# Shaping a nanobody interface against a bacterial four-helix bundle

The target is a bacterial four-helix bundle protein, or possibly one domain of it, and the binder is a 115-residue nanobody. All structures and changes in binding described here come from computation, not experiment.

Target sequence: MAKIERFEDLEVWQTSMKLCADIYKITNSELFSKDFGLKDQIRRSAVSVPSNISEGYERDSKRQFMYFLVIAKGSCGELRTQLKIARELNYIEEFVFSEINNQCVSTSKQLKGFINYLSTYKDKK

Starting nanobody: QLQLVESGGGLVQAGGSMRLSCAASRNIYKYTIGWHRQAPGKQRELVAKILFSFTDEADSVKGRFTISRDNTKNTVYLQMNSLKVEDTAVYYCAANPHKGKEYYWGQGTQVTVSS

The two are predicted to dock like this:
């Protein structure tokens, strides 16, 4: 990612969009699709990740960008919890759960690294 | 009723490659599709499965076998590389809409790996 001119250029945004697509796929599966409550909640959590990344990017300050990145990271945690609930209810198979859980962890690590990068630069004074 | 037809089996030399196909009579996008194999005198074992774009291959074939799909053709594939004599078996395609429900099985296709 040599040029960052818009939030679509951010790797973490791209990763979180793929995560959203995967959540929408699995919530349309036979058993999961019948639990309207959990389906709605997990889709909201998934969408919140890239939405907060893009909102933070469009703010005028690095401090506000970091604030929204922290919110996005919190949404990753919500999403992982909801995935674990779906796994315990047998709405998704283990091989599917493991893949999406790994995507959530990867996205969270990318957010943490980005937040730390911004924090270090800001603290130079 | 869902029908599954396997094809692509045959005789292959050890170290060689082969691609199996499983054609479905209707849309199987939401089904977990698996390839299973049964060697003479052995129990049928799962070798790979796919649901949507998520895949898993058994440890015994991981790195050598790859499951994939073409949803425009309602077809699931098993690409088998670096074949070994112990891969010799009848290979079956199976579909399961979700855990605890009926499986649909194909007729099987013979794969024979010669040394």
């Amino acid at each position: 990612m040599a040029k960052i001119e818009r939030f679509e250029d951010l790797e973490v945004w791209q990763t979180s969009m793929k995560l959203c697509a995967d959540i929408y796929k699995i919530t349309n599966s036979e058993l999961f699709s019948k639990d309207f409550g959990l389906k709605d909640q997990i889709r909201r959590s998934a969408v919140s990740v890239p939405s907060n990344i893009s909102e933070g990017y469009e703010r005028d300050s690095k401090r506000q960008f970091m604030y929204f990145l922290v919110i996005a990271k919190g949404s990753c945690g919500e999403l992982r919890t909801q995935l674990k609930i779906a796994r315990e209810l047998n709405y998704i198979e283990e091989f599917v759960f493991s893949e999406i859980n790994n995507q959530c962890v990867s996205t969270s690590k990318q957010l943490k690294g980005f937040i730390n990068y911004l924090s270090t630069y800001k603290d130079k004074k | 009723q869902l029908q599954l037809v396997e094809s692509g089996g045959g005789l292959v030399q050890a170290g060689g490659s082969m691609r199996l196909s499983c054609a479905a009579s209707r849309n199987i996008y939401k089904y977990t599709i698996g390839w299973h194999r049964q060697a003479p005198g052995k129990q049928r074992e799962l070798v790979a499965k796919i649901l949507f774009s998520f895949t898993d291959e058994a440890d015994s074939v991981k790195g050598r076998f790859t499951i994939s799909r073409d949803n425009t053709k309602n077809t699931v594939y098993l690409q088998m590389n670096s074949l070994k004599v112990e891969d010799t078996a009848v290979y079956y395609c199976a579909a399961n809409p979700h855990k605890g429900k009926e499986y649909y099985w194909g007729q099987g296709t013979q794969v024979t790996v010669s040394s």

Residues are numbered sequentially along each chain, without an antibody numbering scheme.

Of the nanobody's three binding loops, CDR2 makes most of the starting contacts. Its F54 lies against target I26, F95, V96 and I100, a hydrophobic helical surface bordered by D22 and E99. Binder L51, F52 and D56 pack nearby, while S53 hydrogen-bonds to target K25 and binder K49 forms a salt bridge with target E93. From CDR1, T32 hydrogen-bonds to that same glutamate, and from CDR3, H98 rests on target E30 and L31.

Each trial mutates the working design, meaning the best nanobody so far, and is compared with it.

## Trial 1: F52→R and F54→M

Binder F52 rests on target K25 and S29, and binder F54 covers the hydrophobic patch. Replacing both rings is predicted to weaken binding greatly. The variant has no reliable pose, so its contacts cannot be read. Flexible chains may be poor substitutes for flat aromatic surfaces here.

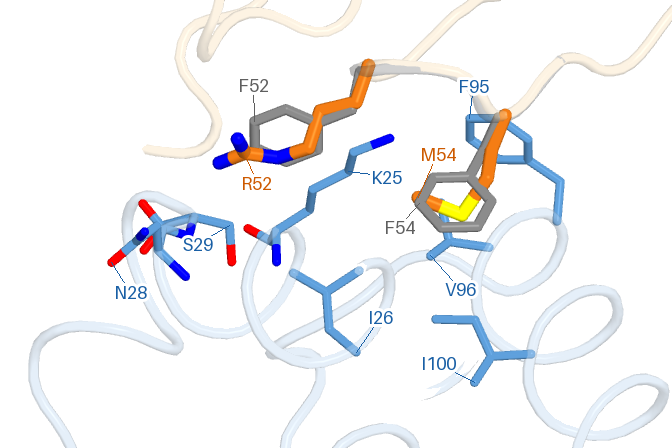
F52→R and F54→M overlaid on the earlier pose, with old side chains gray, new ones orange, and target residues, including K25, I26 and F95, blue. Throughout, dashed lines are the polar contacts of just the one model drawn; the text follows the consensus of the predictions, so the two can differ.

## Trial 2: L51→Y and S53→T

In CDR2, L51 touches target V96, and binder S53 hydrogen-bonds to target K25. The variant ranks worse. Tyrosine reaches target F95 as well as V96, but threonine only grazes target D22 and K25. The lost hydrogen bond could be the cost, as could a tyrosine hydroxyl in nonpolar surroundings.

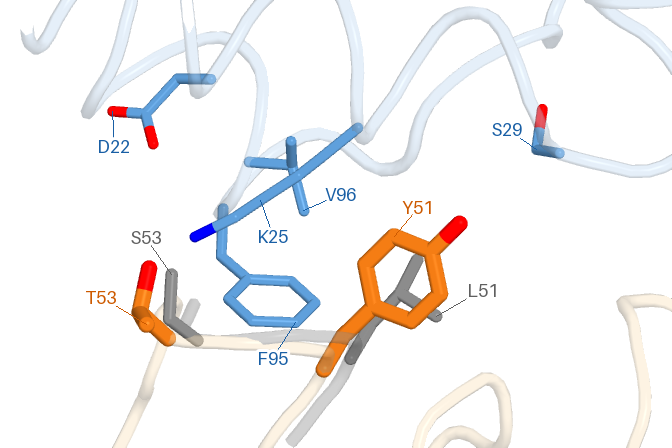
L51→Y and S53→T beside target D22, K25, F95 and V96.

## Trial 3: F54→L and D56→L

Leucines replace F54, on the hydrophobic patch, and D56, which leans on target F95. The change is computed to be unfavorable, and the nanobody's placement becomes uncertain. Leucine is hydrophobic too, so the patch may need the size and shape of a ring, although either mutation could be responsible.

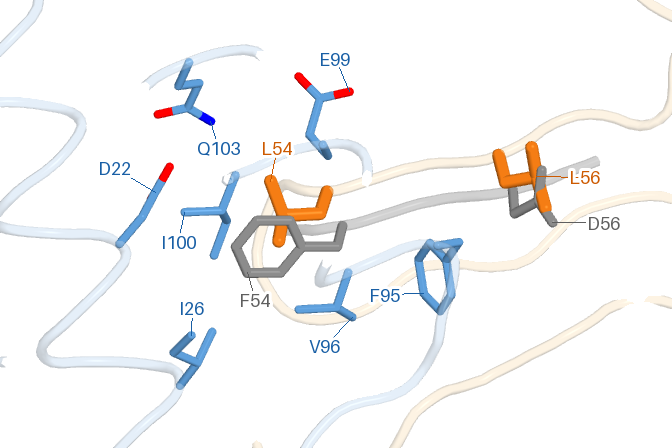
F54→L and D56→L with target I26, F95, V96 and I100.

## Trial 4: K30→Y and N96→Y

K30 in CDR1 brushes target N28, while N96 in CDR3 has no lasting contact. Together the tyrosines are predicted to weaken binding. Binder Y30 settles against target N28 and S29, and binder Y96 finds no steady partner. These contacts do not explain the decline.

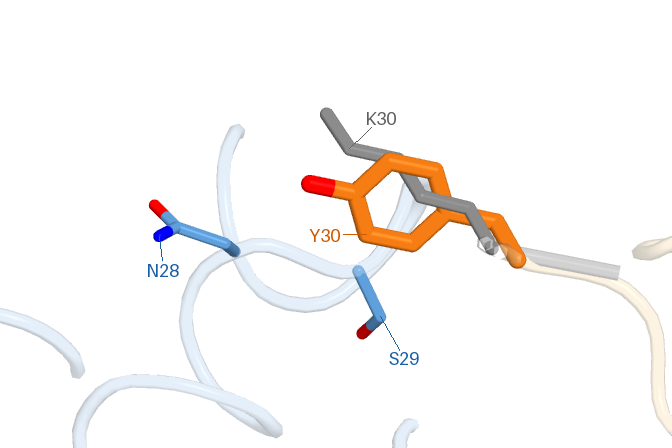
K30→Y next to target N28 and S29.

## Trial 5: K49→L and L51→F

Binder K49 pairs with target E93 and lies along target F95, while binder L51 meets target V96. This variant ranks far worse and cannot be placed with confidence. Leucine cannot form the salt bridge, a plausible cause, but the trial does not separate that loss from the added ring.

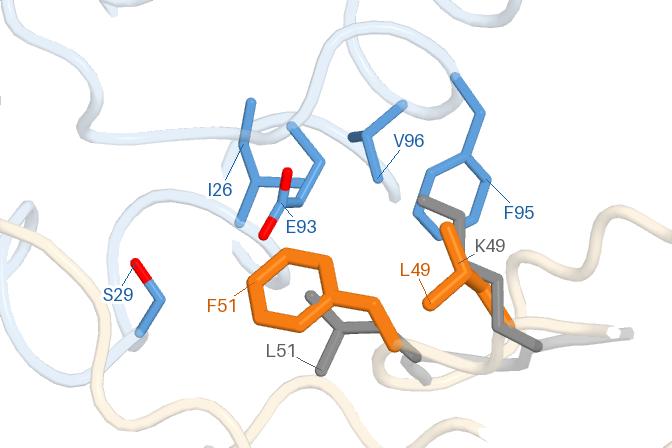
K49→L and L51→F near target E93, F95 and V96.

## Trial 6: Y29→T and I50→L

Binder Y29 makes glancing contact with target K25, as binder I50 does with target F95. The mutations are computed to be unfavorable. Threonine has no steady contact, leucine remains marginal, and binder H98 comes off target E30. Residues with little direct contact may still help position the loops.

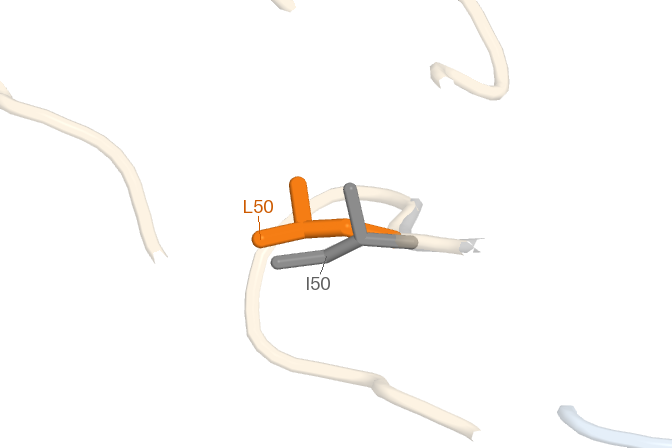
I50→L, with no target residue close enough to be drawn.

## Trial 7: K30→G and K99→S

Of these binder lysines, K30 lightly touches target N28 and the other has no stable partner. Their replacement is predicted to weaken binding. Glycine makes no steady contact, serine just reaches target E30, and binder H98 again stops packing there. Glycine may make CDR1 too flexible.

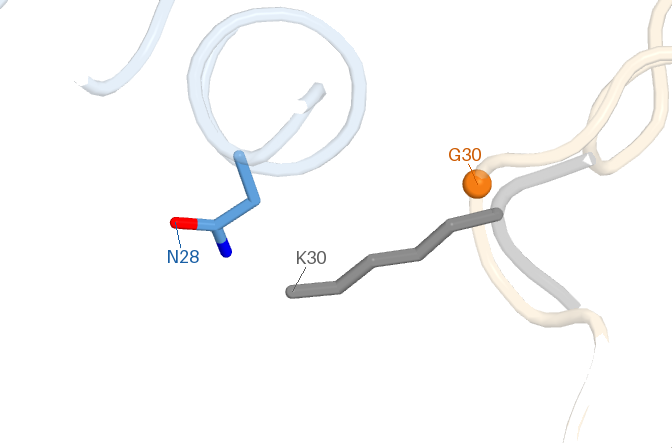
K30→G beside target N28.

## Trial 8: F52→W and F54→L

The ring lying on target K25 and S29 grows to tryptophan, and the ring on the hydrophobic patch becomes leucine. The result ranks far worse, with no dependable pose. The drop exceeds that of trial 3, which shares F54→L, hinting that tryptophan fits poorly at position 52.

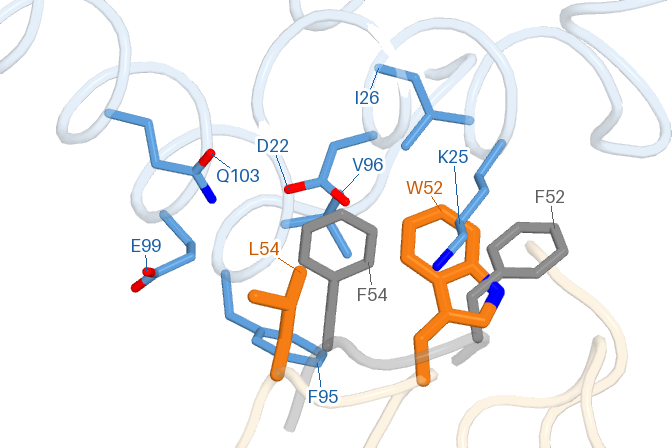
F52→W and F54→L with target K25, I26, F95 and V96.

## Trial 9: I50→T and F54→I

Binder I50 skims target F95, while binder F54 spans the patch that includes it. This pair is computed to be strongly unfavorable, and no trustworthy pose emerges. Branched isoleucine probably cannot cover what the ring covers, and polar threonine may disturb the nanobody's own packing.

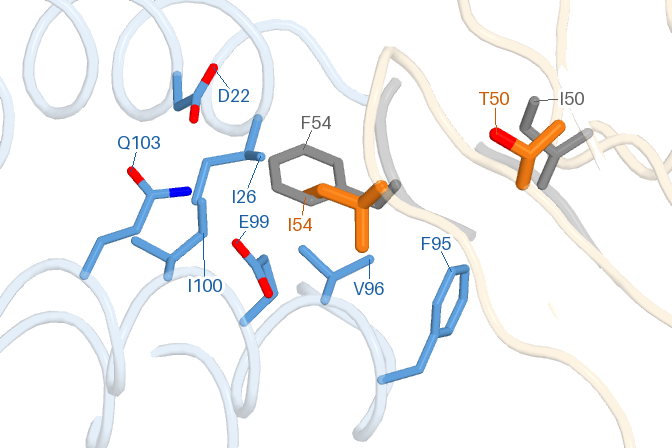
I50→T and F54→I near target I26, F95, V96 and I100.

## Trial 10: L51→F and P97→L

Binder L51 contacts target V96, and P97 in CDR3 grazes target E30. The mutations are predicted to strengthen binding, and both enter the working design.

Phenylalanine spreads across target S29, F95 and V96, and leucine packs against target E30. The extra packing seems to outweigh a lost hydrogen bond between binder T32 and target E93, though neither mutation can be credited alone. Since F51 is accommodated here, K49→L becomes the likelier culprit in trial 5.

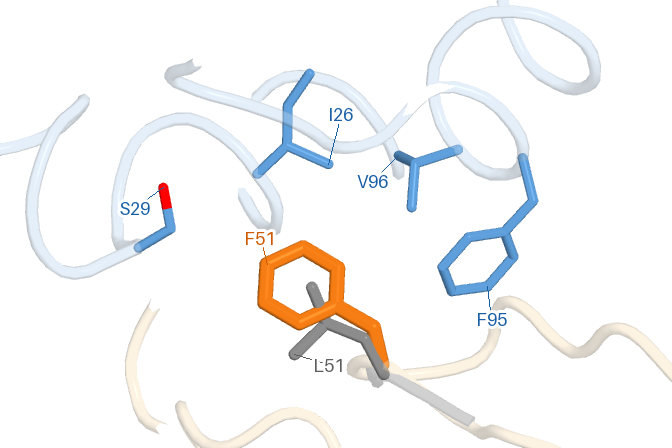
L51→F among target I26, S29, F95 and V96.

## Trial 11: K30→Y and H98→L

In the working design, K30 now hydrogen-bonds to the backbone of target N28, and binder H98 lies on target E30 and L31. Mutating both ranks far worse and leaves the pose unresolved. The loss of lysine's backbone bond may matter, and leucine may suit this partly acidic surface less well than histidine.

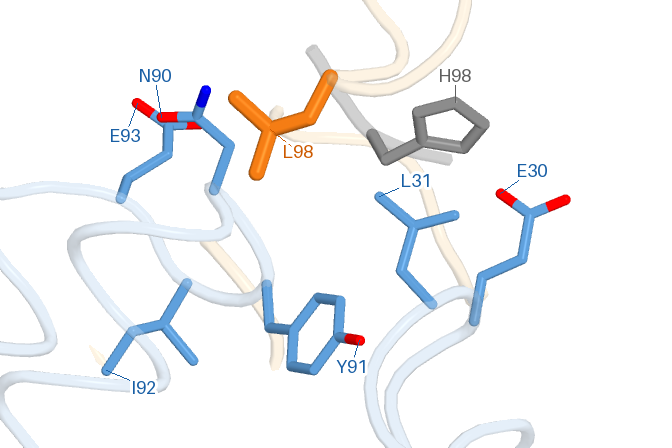
H98→L with target E30, L31 and N90 through E93.

## Trial 12: T32→S and F51→M

Binder T32 is only just in contact with target E93, while binder F51 covers target S29, F95 and V96. Binding is predicted to weaken sharply. Without a reliable pose, one can only infer that methionine supplies less of the rigid surface that the ring offers.

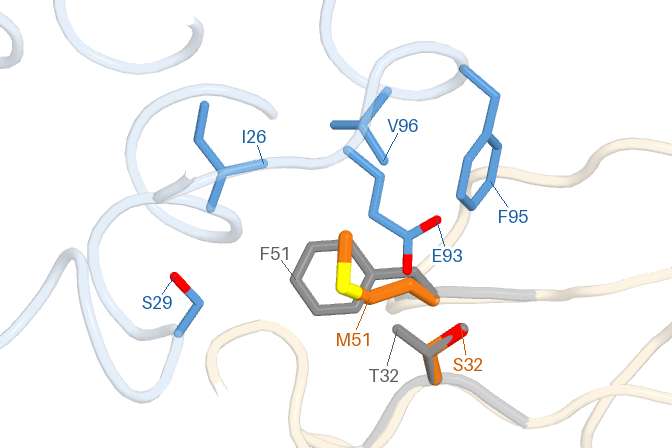
T32→S and F51→M overlaid on the earlier pose, near target S29, E93, F95 and V96.

## Trial 13: K49→L and F54→H

These mutations change the lysine paired with target E93 and the phenylalanine on the hydrophobic patch. They are computed to be highly unfavorable, and the binding geometry is uncertain. Histidine is aromatic but smaller and more polar, so a poorer match to the patch may compound the missing salt bridge.

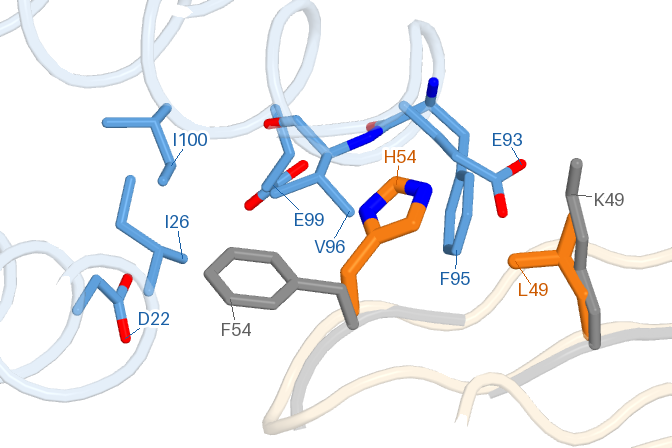
K49→L and F54→H overlaid on the earlier pose, with target I26, E93, F95 and I100.

## Trial 14: K30→N and F51→Y

Binder K30 bonds to the target N28 backbone, and binder F51 sits on target S29, F95 and V96. The variant ranks worse.

The shorter asparagine has no steady contact, and tyrosine keeps target F95 and V96 but loses S29. Other contacts go too: binder F52 with target S29, binder S53's hydrogen bond to target K25, and binder L97 with target E30. Such scattered losses suggest a shift in how the nanobody sits.

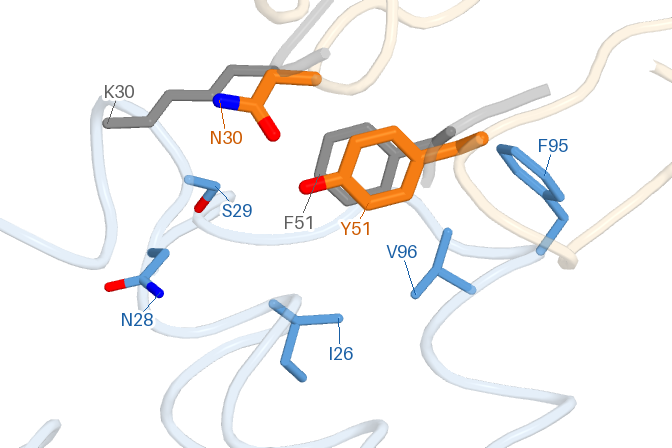
K30→N and F51→Y beside target N28, S29, F95 and V96.

## Trial 15: K30→D and F54→A

Aspartate replaces the lysine bonded to the target N28 backbone, and alanine replaces the ring on the hydrophobic patch. A large weakening of binding is predicted, with no credible pose. Alanine probably leaves the patch uncovered, and a charged aspartate side chain cannot donate lysine's hydrogen bond.

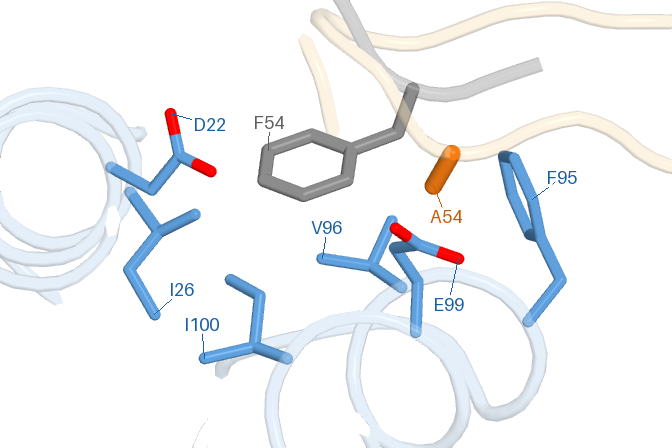
F54→A facing target I26, F95, V96 and I100.

## Trial 16: K49→N and L97→I

Binder K49 forms the salt bridge to target E93, and binder L97 rests against target E30. This combination ranks far worse, and its placement is unclear. Each variant lacking K49 has lost heavily, which suggests that the charge matters, although a second mutation is always present.

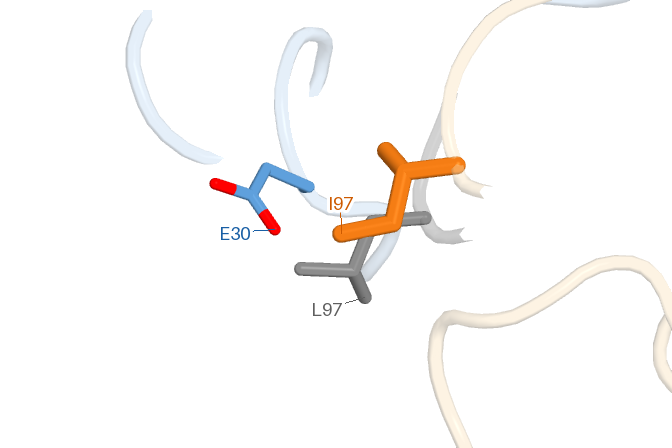
L97→I overlaid on the earlier pose, beside target E30.

## Trial 17: D56→S and K99→S

Binder D56 lies against target F95, while binder K99 now sits near the similarly charged target R87. The serines are computed to be favorable, and both are carried forward.

Binder S56 still touches target F95. Binder S99 makes backbone and side-chain hydrogen bonds to target E30 and packs against target L31. Binder H98 trades its packing on those residues for hydrogen bonds to target N90, and binder T32 regains its bond to target E93.

Relief of repulsion and a closer polar fit probably help. However, K99→S also appears in the unfavorable trial 7, so its effect may depend on context or be masked there by K30→G.

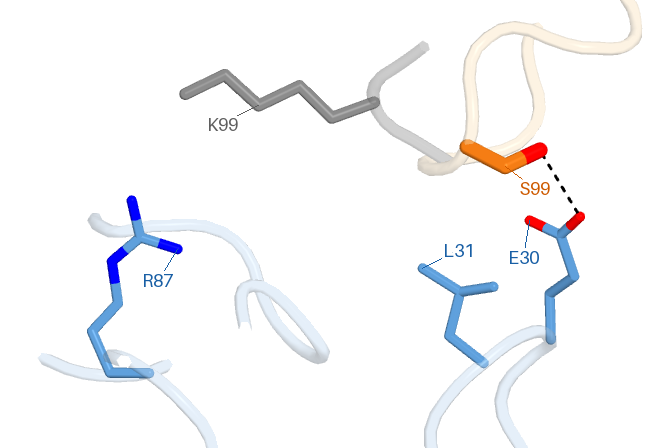
K99→S with target E30, L31 and R87.

## Trial 18: S53→D and N96→Y

Binder S53 hydrogen-bonds to target K25, and binder N96 has no persistent contact. The pair is predicted to strengthen binding and joins the working design.

Aspartate forms a salt bridge with target K25, apparently worth the nearby negative charge of target D22. Tyrosine hydrogen-bonds to target E93, and binder K101 no longer sits close to the like charge of target K34. The same tyrosine finds no partner in trial 4, so the intervening CDR3 mutations may help position it.

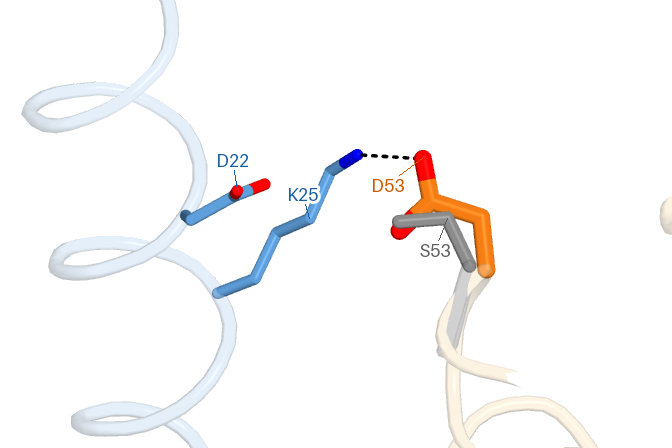
S53→D near target D22 and K25.

## Trial 19: F51→P and S99→K

At this point binder F51 packs against target S29 and V96, while binder S99 bonds to target E30 and touches target L31. The variant ranks far worse and is set aside.

Proline contacts only target F95, and lysine merely brushes target E93. Binder K30, T32 and H98 each lose a hydrogen bond, though binder D53 and H98 gain some packing. Proline may distort CDR2, while the long lysine probably cannot fit where serine does.

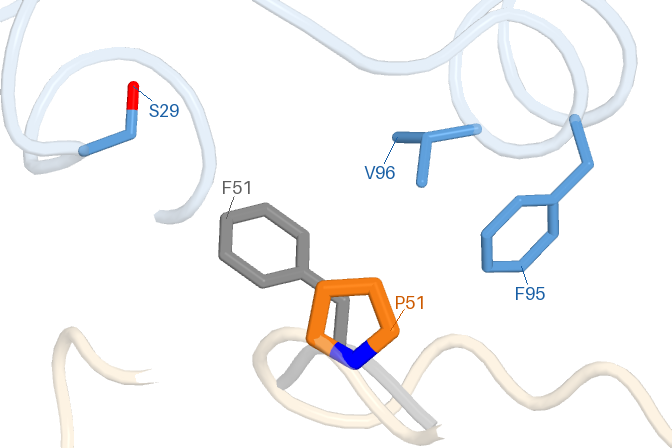
F51→P beside target S29, F95 and V96.

## The final design and what the target favors

The best design is that of trial 18, which ranks far better than the start and has a confidently predicted interface. It carries L51→F, S53→D, D56→S, N96→Y, P97→L and K99→S.

Final nanobody: QLQLVESGGGLVQAGGSMRLSCAASRNIYKYTIGWHRQAPGKQRELVAKIFFDFTSEADSVKGRFTISRDNTKNTVYLQMNSLKVEDTAVYYCAAYLHSGKEYYWGQGTQVTVSS

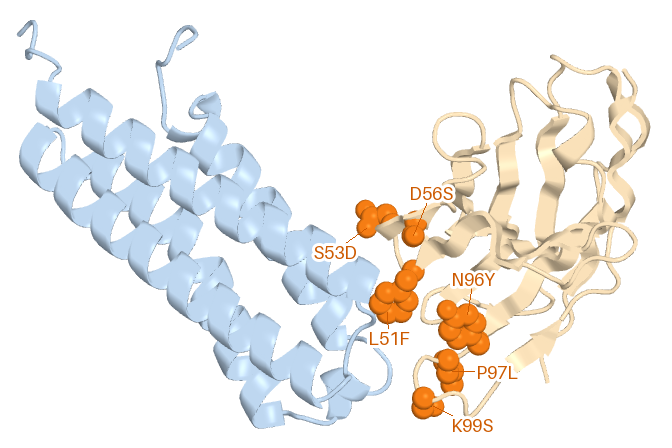
The final complex, with the target pale blue, the binder pale orange, and side chains that differ from the start shown as orange spheres.

Because the mutations come in pairs, preferences at single positions are inferences. The predictions favor an aromatic center in CDR2: binder F54 on target I26, F95, V96 and I100, binder F51 on target S29 and V96, and binder F52 on target K25 and S29.

Around that center they favor complementary charges, with binder K49 facing target E93 and binder D53 facing target K25. Binder T32 and Y96 add hydroxyl groups that bond to target E93, and binder K30 reaches the target N28 backbone. In CDR3, the preferred set is leucine at 97 against target E30, histidine at 98 along target N90 to E93, and a small hydrogen-bonding serine at 99.

The predictions argue against smaller, nonaromatic or more polar replacements for binder F51 and F54, against giving up binder K49 or K30, and against a positive charge at binder position 99 near target R87.